# A minibinder against acyl carrier protein

The target is an acyl carrier protein from the Terrabacteria group.

Target sequence: MEFQTSQLNEMSTISGNNNGNGNGYAPKQPAKAKEIKAWLVSYLAELLEIESDEIDVTIPFDRYGLDSSAAVGLTGDLEDWLGSDLDPTLMYDYPTIEALANHVAS

Starting binder sequence: SPEITRRQKEAEAELEKLKTMVANLKNAADVPETTARLNAVEKALNEIDRRIKKEGPAAEAIFEPQLLQLRKTLLTLHYMVAKKAKALANQ

Co-folded model of the target and the binder:
């Protein structure tokens, strides 16, 4: 049973780089809603200096205190990650992470 | 409410002037004034929002659609200024 002894080797993945989320993602081609949600969660958590698990994807962006300057920055960075132009006013029509991610993925 | 109507018309008029100012933005030195005026409109829209909410659901139904359009125009202008400012900084 040669292939059963490898389970101990996975301990080396515990220490490393824990939360480089967002950094490892670079889908220039059609991102899935799940990927976009994860990107937006990571972006907002970093912007607000809180943990990702404190982000609720169903709460409106303005409840997090995002003003027009922050909305422009988010839109620009999301465009760069996706590789396509985005209308910044989508954040008003789809005012939650969940709604925006689902719309952009469609 | 005549007061909400007046405030929305004033914000709309200022945004129309800002559309022209942003479209003609060619000097980095004009970016601070343009941004300051956009920020002043944002404050005015926030005050309109507070007044609408104070008047209650009937006022919300009447005035929120126009307020939303003014907020979208403002956001578009902020976005255009940011892009033009970046391009001007790279000249």
């Amino acid at each position: 049973m040669e292939f059963q002894t490898s389970q101990l080797n996975e301990m080396s993945t515990i220490s490393g780089n824990n939360n480089g989320n967002g950094n490892g993602y670079a889908p220039k081609q059609p991102a899935k809603a799940k990927e976009i949600k994860a990107w937006l969660v990571s972006y907002l958590a970093e912007l607000l200096e809180i943990e990702s698990d404190e982000i609720d994807v169903t709460i409106p962006f303005d409840r997090y205190g995002l003003d027009s300057s922050a909305a422009v920055g988010l839109t620009g960075d999301l465009e760069d990650w996706l590789g396509s132009d985005l209308d910044p006013t989508l954040m008003y029509d789809y005012p939650t992470i969940e709604a925006l991610a689902n719309h952009v993925a469609s | 409410s005549p007061e909400i109507t007046r405030r929305q018309k004033e914000a709309e008029a200022e945004l129309e002037k800002l559309k022209t100012m942003v479209a003609n933005l060619k000097n980095a030195a004009d970016v601070p004034e343009t941004t300051a005026r956009l920020n002043a409109v944002e404050k005015a829209l926030n005050e309109i929002d507070r007044r609408i909410k104070k008047e209650g659901p009937a006022a919300e139904a009447i005035f929120e659609p126009q307020l939303l359009q003014l907020r979208k125009t403002l956001l578009t202008l902020h976005y255009m200024v940011a892009k033009k400012a970046k391009a001007l900084a790279n000249q």

All structures and binding outcomes here are computed predictions, and none has been measured experimentally.

## Helix 3 opposite target Y92, V72 and S68

Design 1 makes the binder substitutions A13D+R71K+A82D. In helix 3, R71 rests against target Y92 and A82 grazes target V72, while A13 in helix 1 has no lasting target contact. Predicted affinity increases, and this design becomes the baseline for further substitutions. K71 still meets Y92, and D82 sits more fully against V72. The longer side chain at 82 may help, but its effect cannot be separated from the other two.

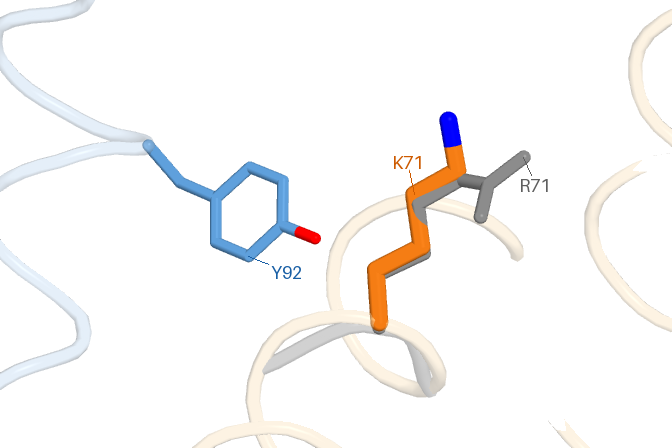
Binder R71K beside target Y92, with the old side chain gray, the new one orange and the target blue. In every panel, a dashed line is a polar contact in that particular model; the text follows the consensus of the predictions, so the two can differ.

Design 2 is P32D+H78T. Binder H78 lies against target S68, and P32 in helix 2 does not engage the target. Predicted affinity increases again, so both are kept. T78 touches target V72 as well as S68, D32 finds no partner, and binder E42 now sits near the similarly charged target D67. The added V72 contact could explain the gain, as could an effect of replacing a helical proline.

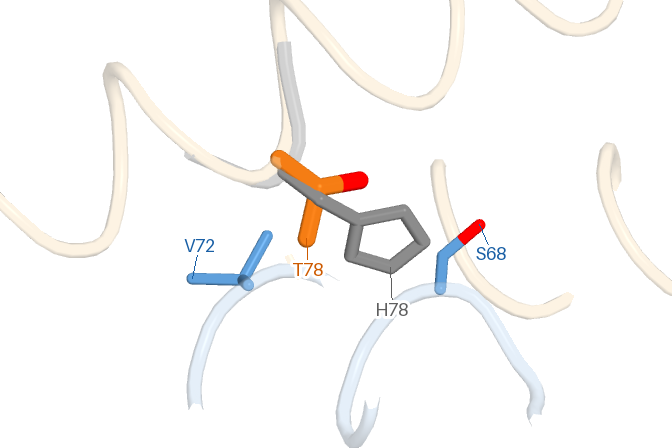
Binder H78T with target S68 and V72.

Design 3 has one substitution, L74Q, at a helix 3 leucine that only brushes target S68. The result is an increase in predicted affinity, and Q74 joins the baseline. Its amide forms a hydrogen bond with S68. Leucine's side chain cannot do this, which probably explains why glutamine suits this polar spot.

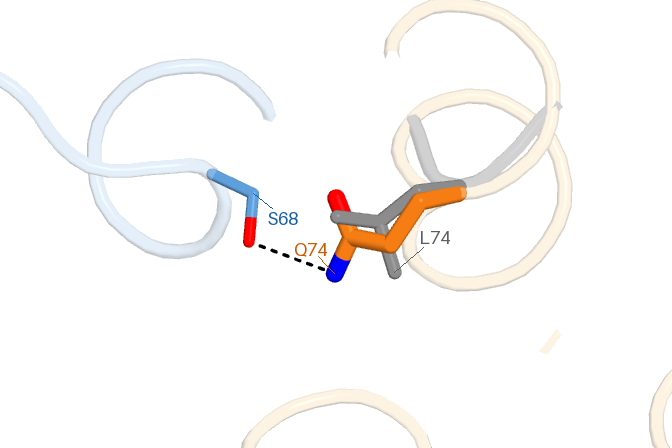
Binder L74Q beside target S68, with the old binder overlaid on the new pose.

Design 4 is K71R+L75S. Binder K71 contacts target Y92, and L75 nestles among target S68, P88, T89 and Y92. Predicted affinity decreases sharply, and the baseline stands. The binder cannot be placed reliably, so no new contacts can be read. Because the starting design accommodates R71, the likelier cause is shrinking a central hydrophobic leucine to a polar serine.

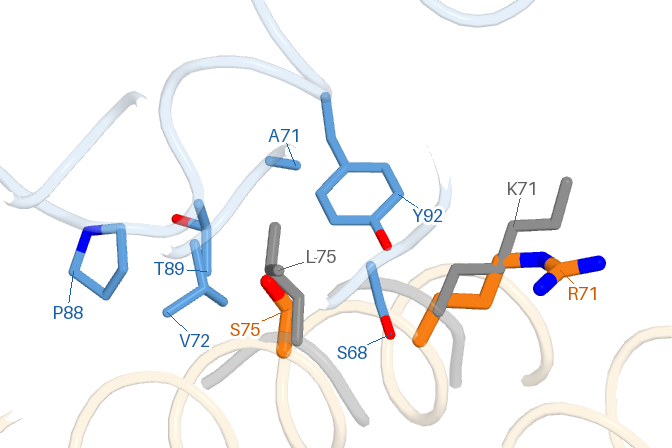
Binder K71R+L75S with target S68, A71, V72, P88, T89 and Y92.

## The binder's C-terminus and the contact with target D93

Design 5, A85L+L88W+Q91A, alters the end of helix 3 and the binder's tail, where none of the three residues holds a target contact. Predicted affinity is essentially unchanged, and the substitutions are not kept. The new side chains also stay free of the target, so the extra hydrophobic bulk seems to have nothing to rest on.

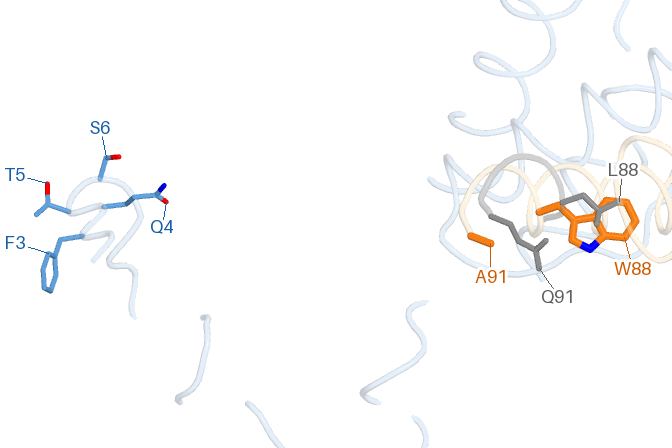
Binder L88W+Q91A with target F3, Q4, T5 and S6.

Design 6 is K72Q+L88T+N90L. Binder K72 in helix 3 lies along target T89 and Y92 and forms a salt bridge with target D93, whereas binder L88 and N90 have no stable partners on the target. There is a large decrease in predicted affinity, and the design is dropped. Q72 still touches T89 and Y92, but a neutral amide cannot form the salt bridge. That loss is the most plausible cause, although the other substitutions may contribute.

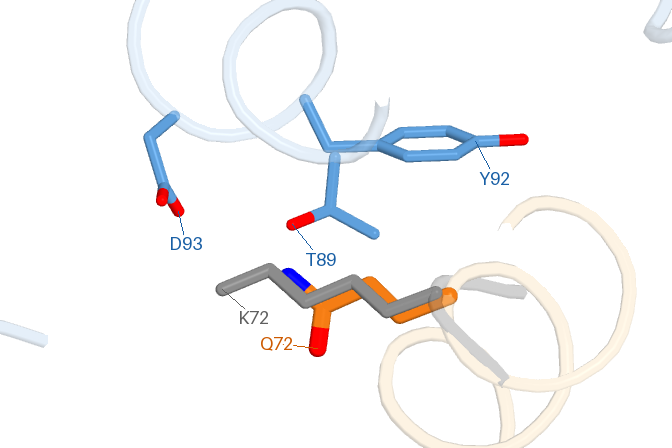
Binder K72Q with target T89, Y92 and D93.

## Around target S68 and E79

Design 7 is E42H+Q91S. From helix 2, binder E42 hydrogen bonds to both the backbone and side chain of target S68, while binder Q91 makes no persistent contact. Predicted affinity decreases greatly, leaving the baseline in place. The binder shifts, and H42 leans on target D67 without either hydrogen bond. This suggests that the bonds help position the binder.

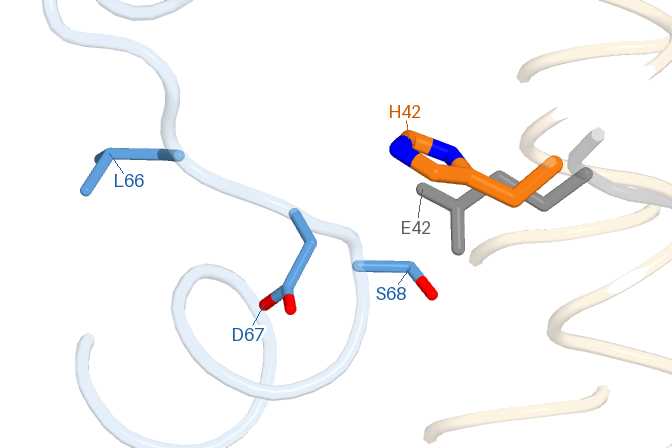
Binder E42H with target L66, D67 and S68.

Design 8, T78H+Y79F, changes neighbors in helix 3. T78 touches target V72, and Y79 covers target V72, T75, E79 and P88 while hydrogen bonding to E79. Predicted affinity increases, making this the baseline. In a shifted pose, H78 hydrogen bonds to target S68 and contacts S69 and V72. F79 gives up the hydrogen bond but keeps its neighbors and adds target G76, and binder E42 now presses against target D67. Histidine was removed in the favorable design 2, so its value may depend on its surroundings, or the gain may come from phenylalanine fitting more closely.

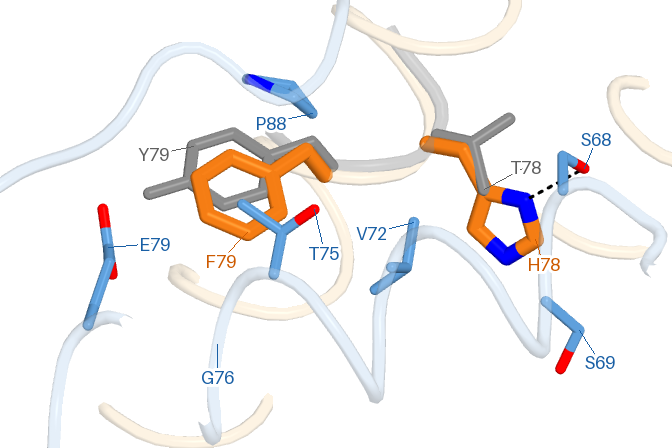
Binder T78H+Y79F with target S68, S69, V72, T75, G76, E79 and P88.

Design 9, E42I+Q74F, replaces two binder residues that hydrogen bond to target S68. A steep decrease in predicted affinity follows, and neither is kept. The pose moves, I42 loses touch with the target, and F74 merely rests on S68. Nonpolar side chains probably leave the serine short of partners, though each one's share is unknown.

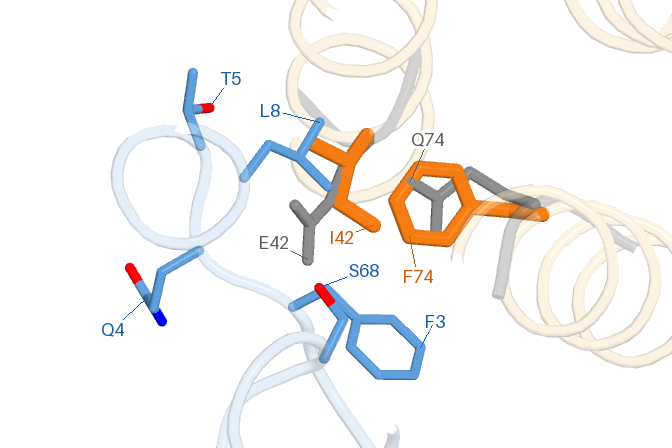
Binder E42I+Q74F with target F3, Q4, T5, L8 and S68, the old binder overlaid on the new pose.

Design 10 is F79H+K83M. Binder F79 spans target V72, T75, G76, E79 and P88, and K83, one helical turn along, forms a salt bridge with E79. Predicted affinity decreases markedly, so the baseline holds. H79 reaches only V72 and P88, and M83 has no lasting contact. Both the smaller, more polar ring and the missing charge pair could be responsible.

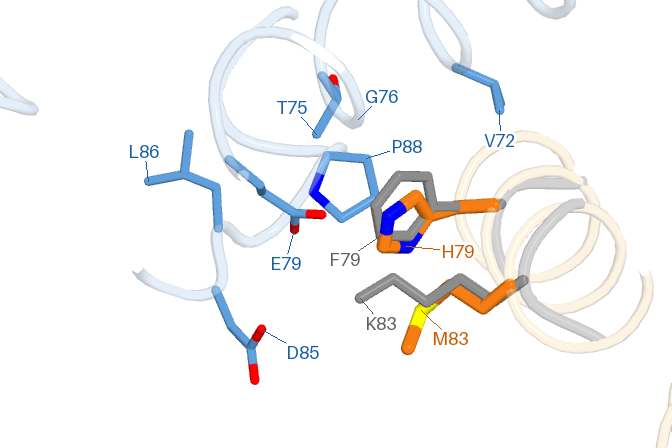
Binder F79H+K83M with target V72, T75, G76, E79 and P88.

## The surface from target P88 and Y92 across to D67

Design 11 is K72V+F79Y. Binder K72 contacts target T89 and Y92 and pairs with D93, while F79 occupies the patch around target V72 and P88. Predicted affinity decreases by a wide margin, and the design is set aside. No dependable pose emerges to explain why. Tyrosine serves at 79 in earlier baselines, so suspicion falls mainly on valine, which lacks lysine's charge and reach.

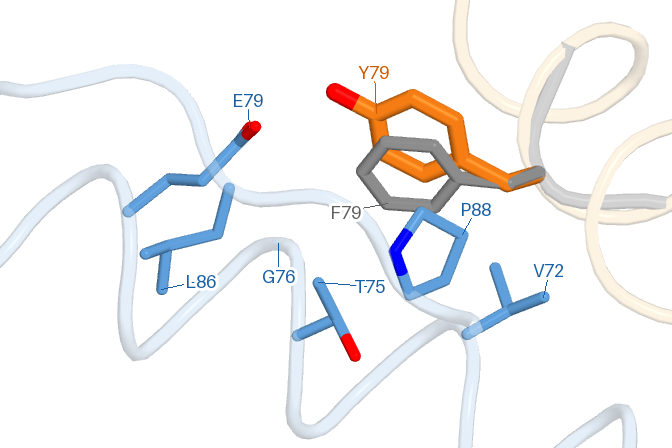
Binder F79Y, overlaid on the baseline pose, with target V72, T75, G76, E79, L86 and P88.

Design 12, K72I+T76S, changes the same lysine and a helix 3 threonine that skims target P88 and T89. Predicted affinity decreases, and the baseline is retained. I72 keeps T89 and Y92 without the salt bridge, and S76 skims only T89. Binder L75 gains target T89, while F79 loses target G76. Nonpolar contact at 72 seems not to replace the charge pair, but the contacts do not explain why the decrease is milder than in design 6.

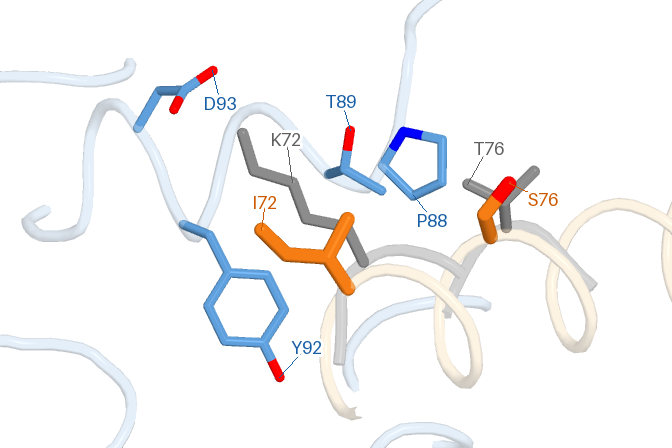
Binder K72I+T76S with target P88, T89, Y92 and D93.

Design 13 is Q74H+L75F. Binder Q74 hydrogen bonds to target S68, and L75 fits between target S68, P88 and Y92. The decrease in predicted affinity is large, and both are discarded. F75 contacts target A71, V72, P88 and Y92, but H74 disengages, and binder E42 loses its D67 contact and its bond to the S68 backbone. The bulkier ring may disturb these polar contacts, or losing glutamine may be enough.

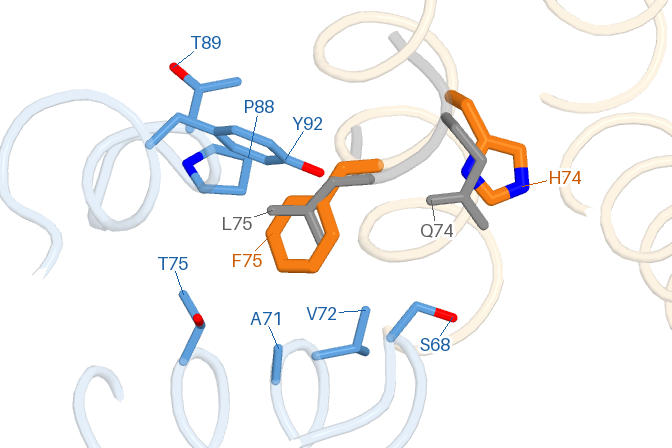
Binder Q74H+L75F with target S68, A71, V72, P88 and Y92.

Design 14 is E42Y+D82M. Binder E42 bonds to target S68 beside the negative D67, and D82 touches target V72. Predicted affinity stays about level, so the baseline remains. Y42 contacts D67 and S68 and hydrogen bonds to the backbone of target L66. M82 keeps V72, which binder L75 now also reaches. A new backbone bond and relief of charge repulsion may offset the lost S68 bonds.

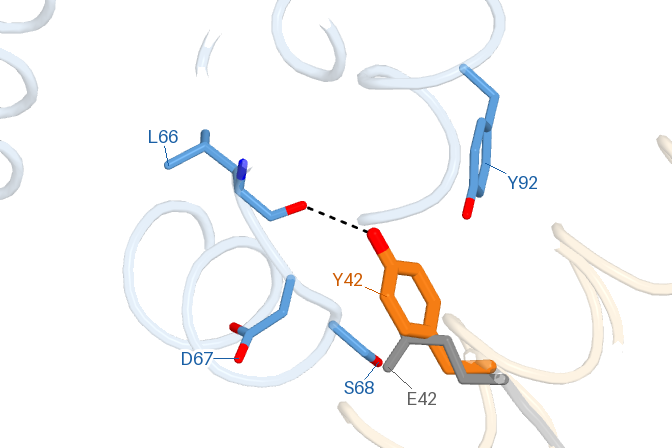
Binder E42Y with target L66, D67, S68 and Y92.

Design 15 is E42H+L75Y+T76Y. In the baseline, E42 holds target S68, L75 meets target S68, P88 and Y92, and T76 lightly touches target P88 and T89. Predicted affinity decreases strongly, and nothing carries forward. Y75 hydrogen bonds to target T75 and the A71 backbone amid broad packing, and Y76 rests on P88, but H42 hardly reaches S68. The added contacts apparently cannot make up for the lost bonds at 42, or the large rings fit poorly.

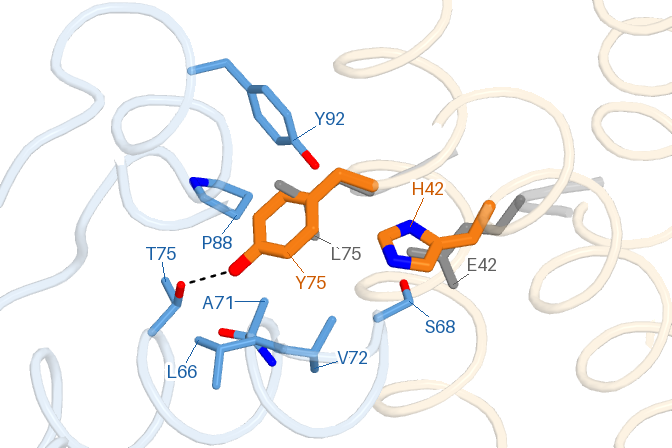
Binder E42H+L75Y with target L66, S68, A71, V72, T75, P88 and Y92.

Design 16, E42A+K72R+K83I, changes the binder's partners for target S68, D93 and E79, respectively. Predicted affinity decreases sharply, and the baseline stays. The pose is too uncertain to interpret. Alanine and isoleucine cannot make the polar interactions of the side chains they replace, so this says little about arginine at 72.

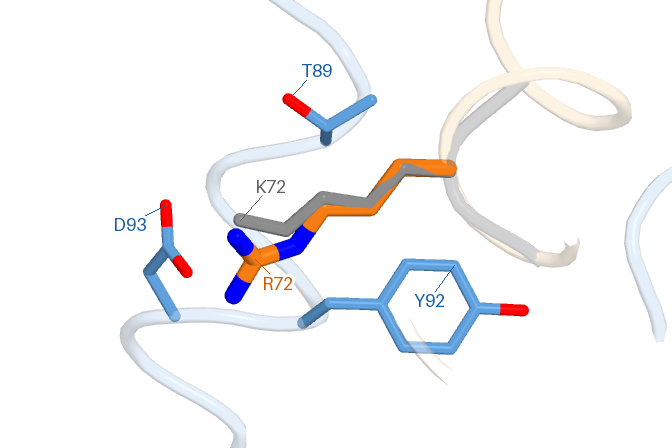
Binder K72R, overlaid on the baseline pose, with target T89, Y92 and D93.

## The whole interface

Design 8 is the best overall, with a confidently modelled interface and a large increase in predicted affinity over the start. It carries A13D+P32D+R71K+L74Q+Y79F+A82D, with position 78 back at histidine.

Final binder sequence: SPEITRRQKEAEDELEKLKTMVANLKNAADVDETTARLNAVEKALNEIDRRIKKEGPAAEAIFEPQLLQLKKTQLTLHFMVDKKAKALANQ

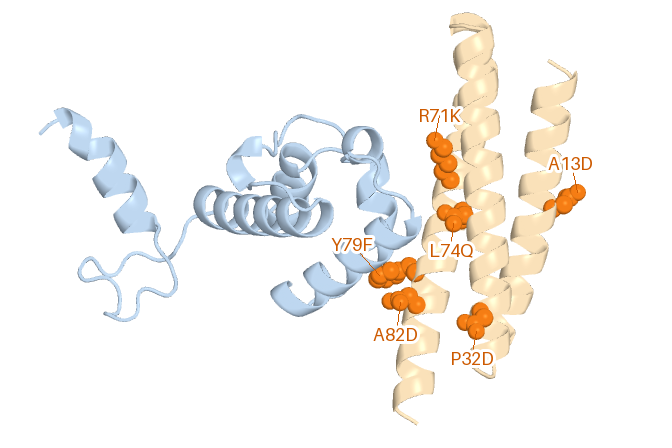
The final complex, with the target pale blue, the binder pale orange and side chains that differ from the start as orange spheres.

The predictions favor a binder helix with a hydrophobic center: leucine at 75 against target P88 and Y92, and phenylalanine at 79 across target V72, T75, G76 and P88. Lysines at 72 and 83 flank this center and pair with target D93 and E79. Binder L68 and K71 add packing on target Y92, as D82 does on target V72. Around target S68, the predictions favor hydrogen bonding from binder E42, Q74 and H78. Tyrosine at 42, which also bonds to the target backbone, appears tolerated alongside M82.

Designs fare worse in prediction when they remove the flanking positive charges, leave 42 or 74 without a hydrogen bond, put serine or an aromatic ring at 75, or put histidine at 79. These cautions come from combined substitutions, so each is an inference. Extra hydrophobic bulk at the binder's C-terminus brings no predicted benefit.